The starting design is a 118-residue nanobody modelled against a bacterial acetyltransferase of the GNAT family.

Target sequence: MIQQNENGFSYLKGADILGEITFVPLASEQQIIADHTYVSPAARGQGIAKQLLDALAAYARENQVKIVPQCSYVQSMFDRHAEKYRDVIAGN

Starting nanobody: QVQLQESGGGLVQAGGSLRLSCAASGSTSSIRVTGWYRQAPGKEREFVAAIFSSGLLNYADSVKGRFTISRDNAKNTVYLQMNSLKPEDTAVYYCAVQVYTGGFTRYWGQGTQVTVSS

Folding the sequences together gives this model.
């Protein structure tokens, strides 16, 4: 399951954190910097990173902020799926 | 590095209670989750309960309503209150933590025996 944290989201199973996405808030700029995406090697290939990014995008929509894609996973996903994320990408 | 010390195991009659403790030392500020697992003879280790740094609690279905996990941050100690114990709760109980230091690493305690007699 996905759990919202103060500055991110974690993918949880039992007592394991299988992945996370984090951000640094720039509240005065209505932006968040997506600075880190991690998925446990043993849990890779299960769409966890995409679910975490989708949770972050939903958070951004709800809180009316834009995402600055600092981490490479988020950069890649924004490049490949711009139509899905266009409304939350900073500088659009 | 995190070191874990479990305590509180023992022999108890069915219907009784025990409280397990897991005291953490070392680089404890990086702990993201503390959990309890158990392993009965001839069985795989199974999840029991977890408390996350966010305060979220998670329980296995088999222990919901009977077991309560809690944390004392001042003592770096996590507790498992086990009520309404049954013979099938008999196992070695292990404390485990997951820490983040550029990736997630798990540390295990040595385990404490819980035996529930009928």
């Amino acid at each position: 399951m996905i759990q919202q944290n103060e500055n991110g989201f974690s993918y949880l199973k039992g007592a394991d954190i299988l992945g996370e996405i984090t951000f640094v808030p720039l509240a005065s700029e209505q932006q968040i910097i997506a600075d880190h995406t991690y998925v446990s090697p043993a849990a890779r290939g299960q769409g966890i990173a995409k679910q975490l990014l989708d949770a972050l995008a939903a958070y951004a929509r709800e809180n009316q902020v834009k995402i600055v894609p600092q981490c490479s996973y988020v950069q890649s996903m924004f490049d490949r799926h711009a139509e899905k994320y266009r409304d939350v990408i900073a500088g659009n | 590095q995190v070191q874990l010390q479990e305590s509180g195991g023992g022999l108890v009659q069915a219907g009784g209670s025990l409280r397990l403790s897991c005291a953490a030392s070392g680089s404890t500020s990086s702990i993201r989750v503390t959990g309890w697992y158990r392993q009965a003879p001839g069985k795989e280790r199974e999840f029991v309960a977890a408390i996350f740094s966010s305060g979220l609690l998670n329980y296995a279905d088999s222990v919901k309503g009977r077991f309560t996990i809690s944390r004392d941050n001042a003592k770096n100690t996590v507790y498992l209150q086990m009520n309404s114990l049954k013979p099938e709760d008999t196992a070695v109980y292990y404390c485990a933590v997951q820490v983040y230091t550029g990736g997630f690493t798990r540390y295990w305690g040595q385990g404490t025996q819980v035996t529930v007699s009928s």

Every structure and outcome here is a computer prediction, with nothing measured in the lab. Residues are numbered sequentially along each chain, not by an antibody scheme, and all swaps are in the binder.

The nanobody sits over the target's G14–A15 loop and nearby strands. Its V33, Y37, F47 and A50 surround target A15, while its R32, V33, F52, Q98 and F104 gather around target I17. Salt bridges join binder R32 to target E20 and binder R106 to target D16.

What does N58K do in CDR2, where the asparagine hydrogen-bonds to the backbone of target G14?

It scores above the start and becomes the working design. Lysine keeps the bond and also lies against G14, so its longer chain may add useful packing. Nearby contacts shift: binder F52 gains target A15, for instance, while binder V33 and Y37 lose it.

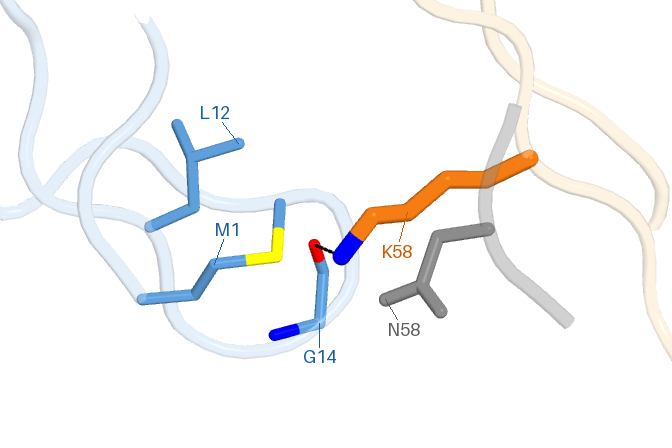
N58K beside target M1, L12 and G14, with the old side chain gray, the new one orange and the target blue. Throughout, dashed lines are the polar contacts of just the one model drawn; the text counts only contacts that most of the models share.

How do F52D, Y100W and F104V fare, replacing rings that touch target L12, A15 and I17, target H36 and Y38, and target I17 through E20 plus Y38, respectively?

The candidate comes out far behind in the prediction, with no reliable placement on the target. A charge facing hydrophobic residues is a plausible cause, though any of the three swaps could contribute.

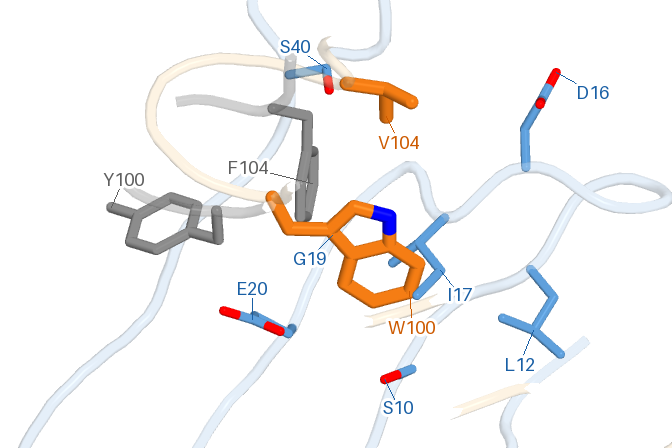
F104V and Y100W overlaid on the earlier pose, near target I17, G19 and E20.

What about R32N, F52M and R106Y, where the arginines pair with target E20 and D16 and the ring covers target L12, A15 and I17?

Together they are predicted to destabilize the complex severely. No convincing arrangement emerges, perhaps because both salt bridges are removed at once.

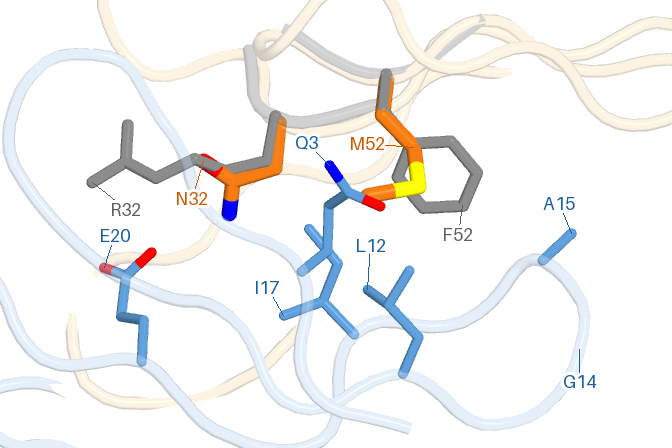
F52M and R32N overlaid on the earlier pose, near target L12, A15, I17 and E20.

Does G103N matter, at a CDR3 glycine that only grazes target Y38?

It scores below the working design. Asparagine grazes the same residue, so the contacts do not explain the drop. The loop may need glycine's backbone freedom.

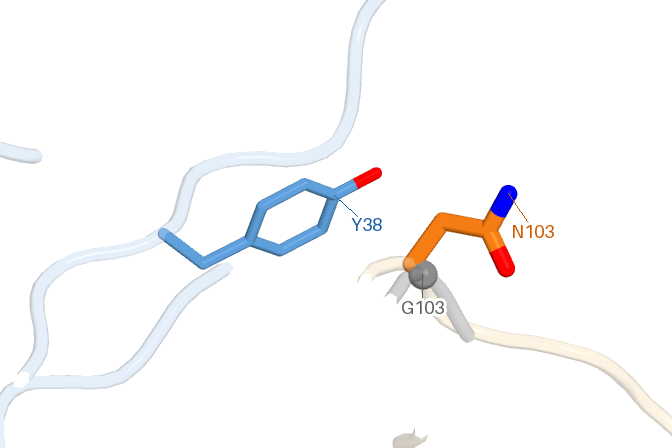
G103N beside target Y38.

What follows from R32Y, Y100T and R106W, which replace the partners of target E20 and D16 and the ring against target H36 and Y38?

This candidate falls far behind in the prediction and finds no dependable fit. Aromatics probably cannot stand in for the two positive charges, although the smaller residue at 100 may share the blame.

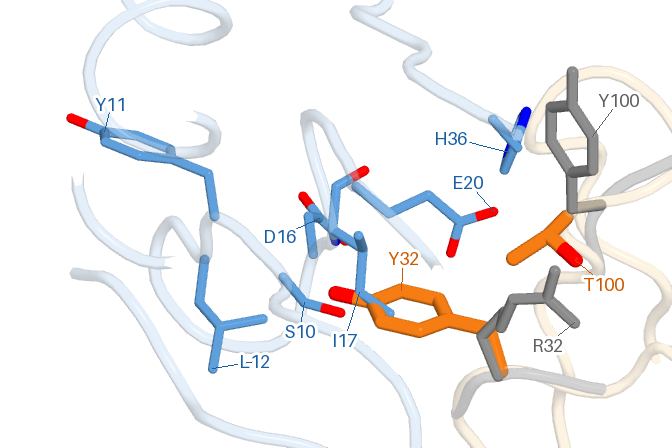
R32Y and Y100T overlaid on the earlier pose, near target I17, E20 and H36.

How does S53D do, at a CDR2 serine with no lasting target contact?

It scores about level with the working design and is not kept. Aspartate makes no lasting contact either, and binder S54 and F104 lose touch with target N5 and L18, respectively, at little apparent cost.

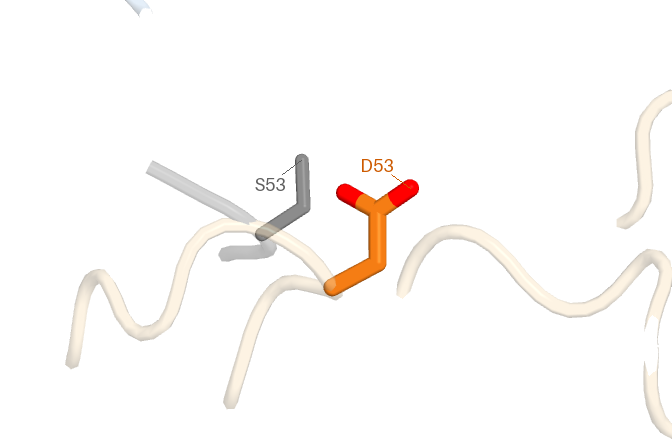
S53D, with no target residue close enough to show.

What comes of T28I, Y100F and R106K, given that the threonine holds no steady contact, the tyrosine rests on target H36 and Y38, and the arginine pairs with target D16?

The trio comes out ahead in the prediction and is carried forward. I28 stays off the target, F100 meets the same two residues, and K106 keeps the salt bridge. Ring and charge are preserved, but the contacts reveal neither why the candidate gains nor which swap is responsible.

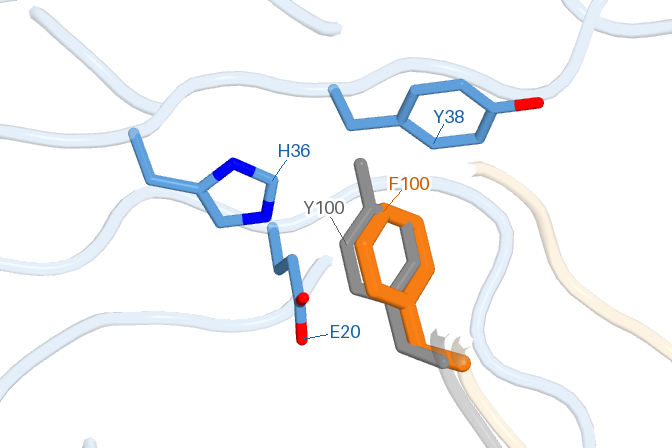
Y100F beside target E20, H36 and Y38.

And F100V alone, at the ring lying against target H36 and Y38?

It scores far below the new working design, and its placement becomes uncertain. Valine is probably too short to supply the broad face that tyrosine and phenylalanine offer these target rings.

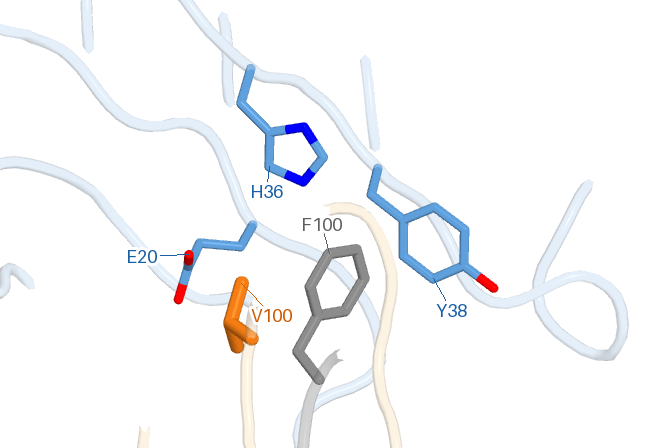
F100V beside target E20, H36 and Y38.

What happens with S53D, L56F and K58N in CDR2, where the serine lacks a steady partner, the leucine touches target Q3, and the lysine bonds to the backbone of target G14?

They are predicted to stabilize the complex, and all three enter the working design. F56 spreads across target M1, Q3 and L12, while the restored N58 keeps the backbone bond. Binder V33, Y37 and F47 regain contacts with the target loop, though F100 loses target H36 and F104 loses target E20. The wider reach of F56 is a likely contributor, but it is not tested alone.

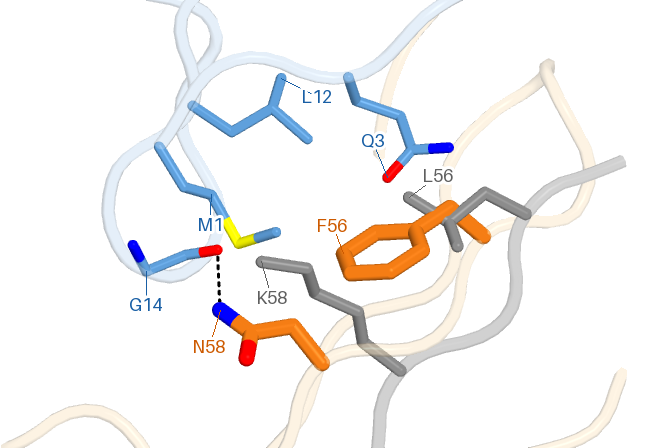
L56F and K58N beside target M1, Q3, L12 and G14.

How does A50L fare, where the CDR2 alanine sits against target A15?

The prediction puts it far behind, without a trustworthy pose. There is probably too little room for leucine so close to the target loop.

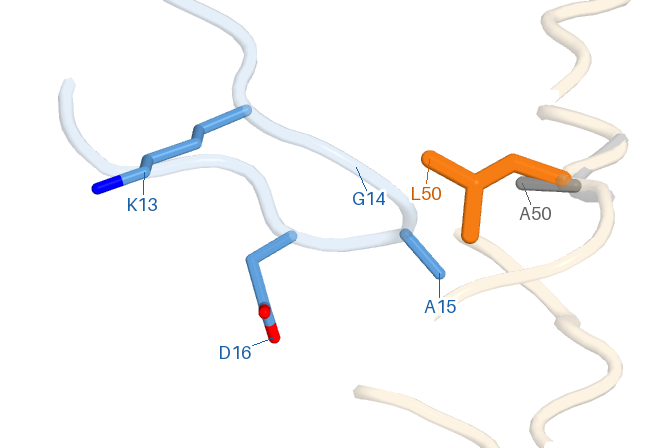
A50L overlaid on the earlier pose, near target G14, A15 and D16.

What of S54N, N58S and F104L, at residues that respectively brush target N5, bond to target G14, and cover target I17 and Y38?

The candidate scores far below the working design and has no clear docking position. Serine may fall short of the backbone bond, and leucine may fill the ring's space poorly, but the effects cannot be separated.

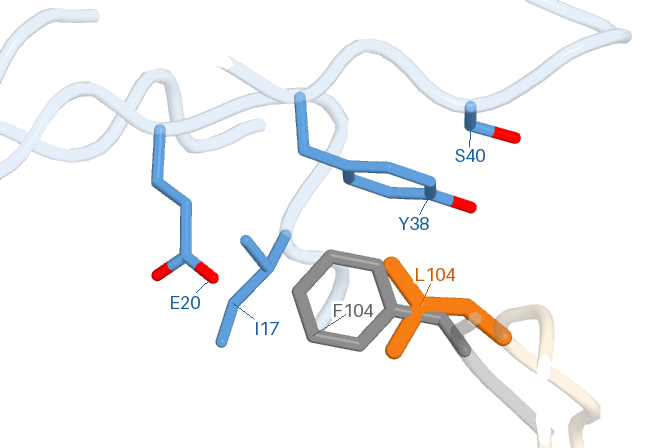
F104L beside target I17, E20, Y38 and S40.

Where do F56Q, G102Y and K106Y lead, when the ring spans target M1, Q3 and L12, the glycine skims target Y38, and the lysine pairs with target D16?

They are predicted to destabilize the complex greatly. Q56 retains only target Q3, Y102 finds no steady partner, and Y106 touches and hydrogen-bonds to target D16 without a charge to pair with it. Reduced hydrophobic cover and the missing salt bridge are both plausible causes.

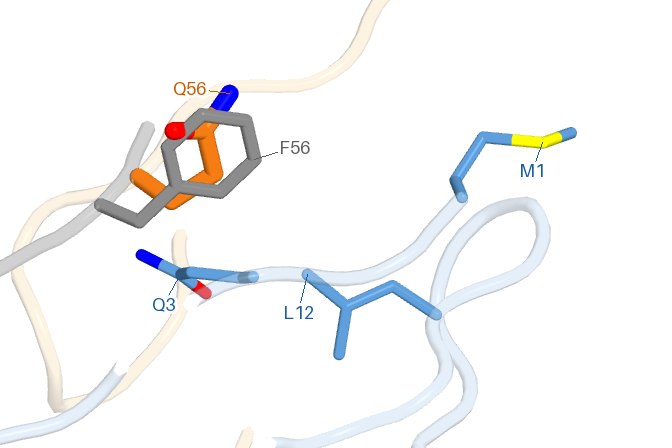
F56Q beside target M1, Q3 and L12.

How about R32K, S54N and F56N, where the arginine meets target I17 and E20, the serine brushes target N5, and the ring covers target M1, Q3 and L12?

This set lands far behind in the prediction. N54 and N56 form hydrogen bonds to target N5 and Q3, but position 56 gives up target M1 and L12, and K32 keeps I17 while losing the salt bridge. The new bonds apparently cannot repay those losses.

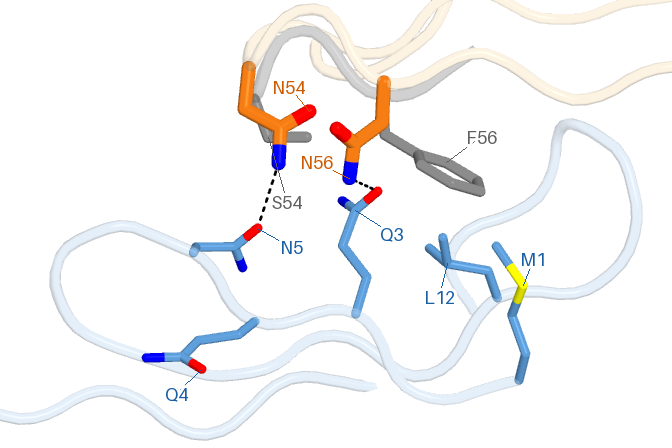
F56N and S54N beside target M1, Q3, N5 and L12.

What do V33T, S54N and G102M do, with the valine against target A15 and I17 and the other two just reaching target N5 and Y38?

They score below the working design. T33 keeps target I17 and, like binder Y37, bonds to the backbone of target A15. N54 bonds to target N5, and M102 only skims target Y38. Polar groups must shed water to make such bonds, which may cancel their benefit, and losing a glycine could also cost something.

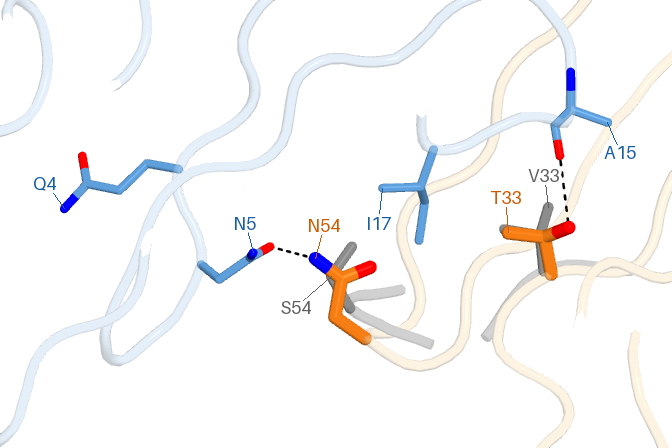
V33T and S54N beside target N5, A15 and I17.

What results from R32S, N58P and F104Y, whose old side chains engage target I17 and E20, target G14, and target I17 and Y38, respectively?

A large destabilization is predicted. Y104 adds hydrogen bonds to target E20 and, through backbone, to target Y38. However, S32 and P58 hardly reach the target, and binder Q98 and F100 lose packing. The lost salt bridge and G14 bond probably outweigh the additions.

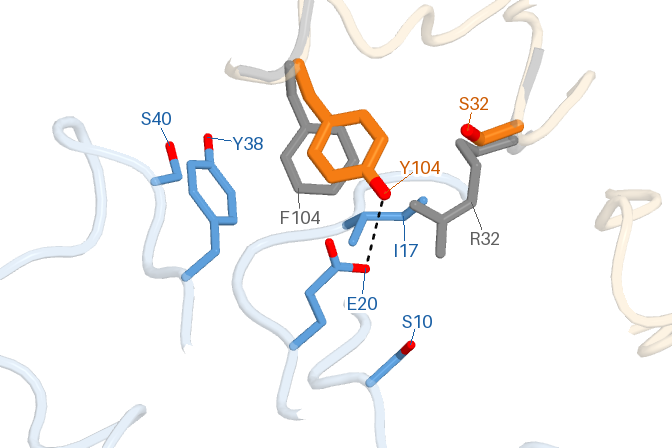
F104Y and R32S beside target I17, E20 and Y38.

What does R32F do by itself, at the CDR1 arginine that lies on target I17 and pairs with target E20?

It scores far below the working design, leaving no credible pose. Phenylalanine offers hydrophobic surface but no charge, which suggests that the pairing with E20 is central to arginine's role.

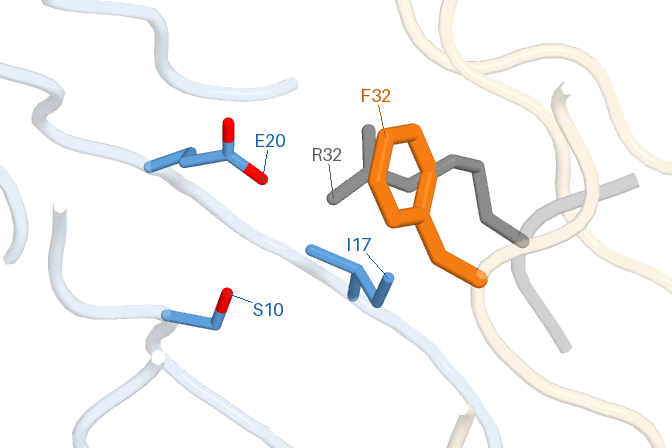
R32F beside target S10, I17 and E20.

How does G35P turn out, at a CDR1 glycine in faint contact with target A15?

It comes out far behind in the prediction. Proline presses on A15 and binder F100 regains target H36, but binder V33, Y37 and F47 each lose a contact with the target loop. Proline may crowd that loop or distort the nanobody's own strand.

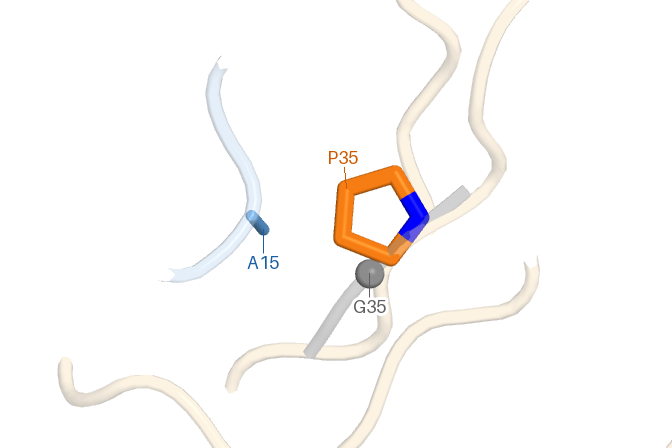
G35P beside target A15.

What does F52Y change, where the CDR2 ring covers target L12, A15 and I17?

The prediction is essentially a tie, so F52 stays. Tyrosine keeps all three contacts and adds hydrogen bonds to the backbone of target G14 and D16. The shared ring seems to do the work, with the new bonds perhaps only replacing bonds to water.

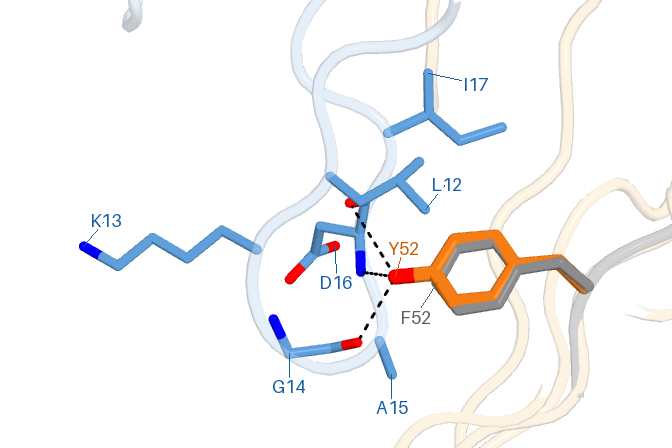
F52Y beside target L12, G14, A15, D16 and I17.

The best design overall carries T28I, S53D, L56F, Y100F and R106K, with position 58 back at asparagine. It scores far above the start, and its predicted interface is moderately confident.

Final nanobody: QVQLQESGGGLVQAGGSLRLSCAASGSISSIRVTGWYRQAPGKEREFVAAIFDSGFLNYADSVKGRFTISRDNAKNTVYLQMNSLKPEDTAVYYCAVQVFTGGFTKYWGQGTQVTVSS

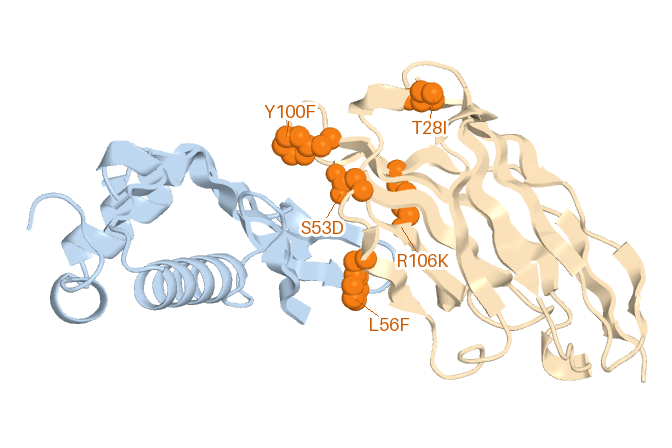
The whole final complex, with the target pale blue, the binder pale orange and side chains that differ from the start as orange spheres.

What, then, does this target want from a binder?

The predictions favor close hydrophobic cover of target A15 and I17, supplied by binder V33, Y37, F47, a small A50 and an aromatic ring at 52. The best design extends that cover with F56 over target M1, Q3 and L12, and with F100 and F104 against target Y38. The favored polar anchors are arginine at 32 for target E20 and a positive side chain at 106 for target D16, alongside hydrogen bonds from N58 or K58 to the backbone of target G14 and from Q98 to that of target I17.

The predictions argue against bulk at binder position 50, proline at 35, asparagine at 103, a small side chain at 100, and combinations that remove salt bridges or interface rings. Extra hydrogen bonds bring no clear predicted gain here, least of all when packing or charge pairing is lost alongside them.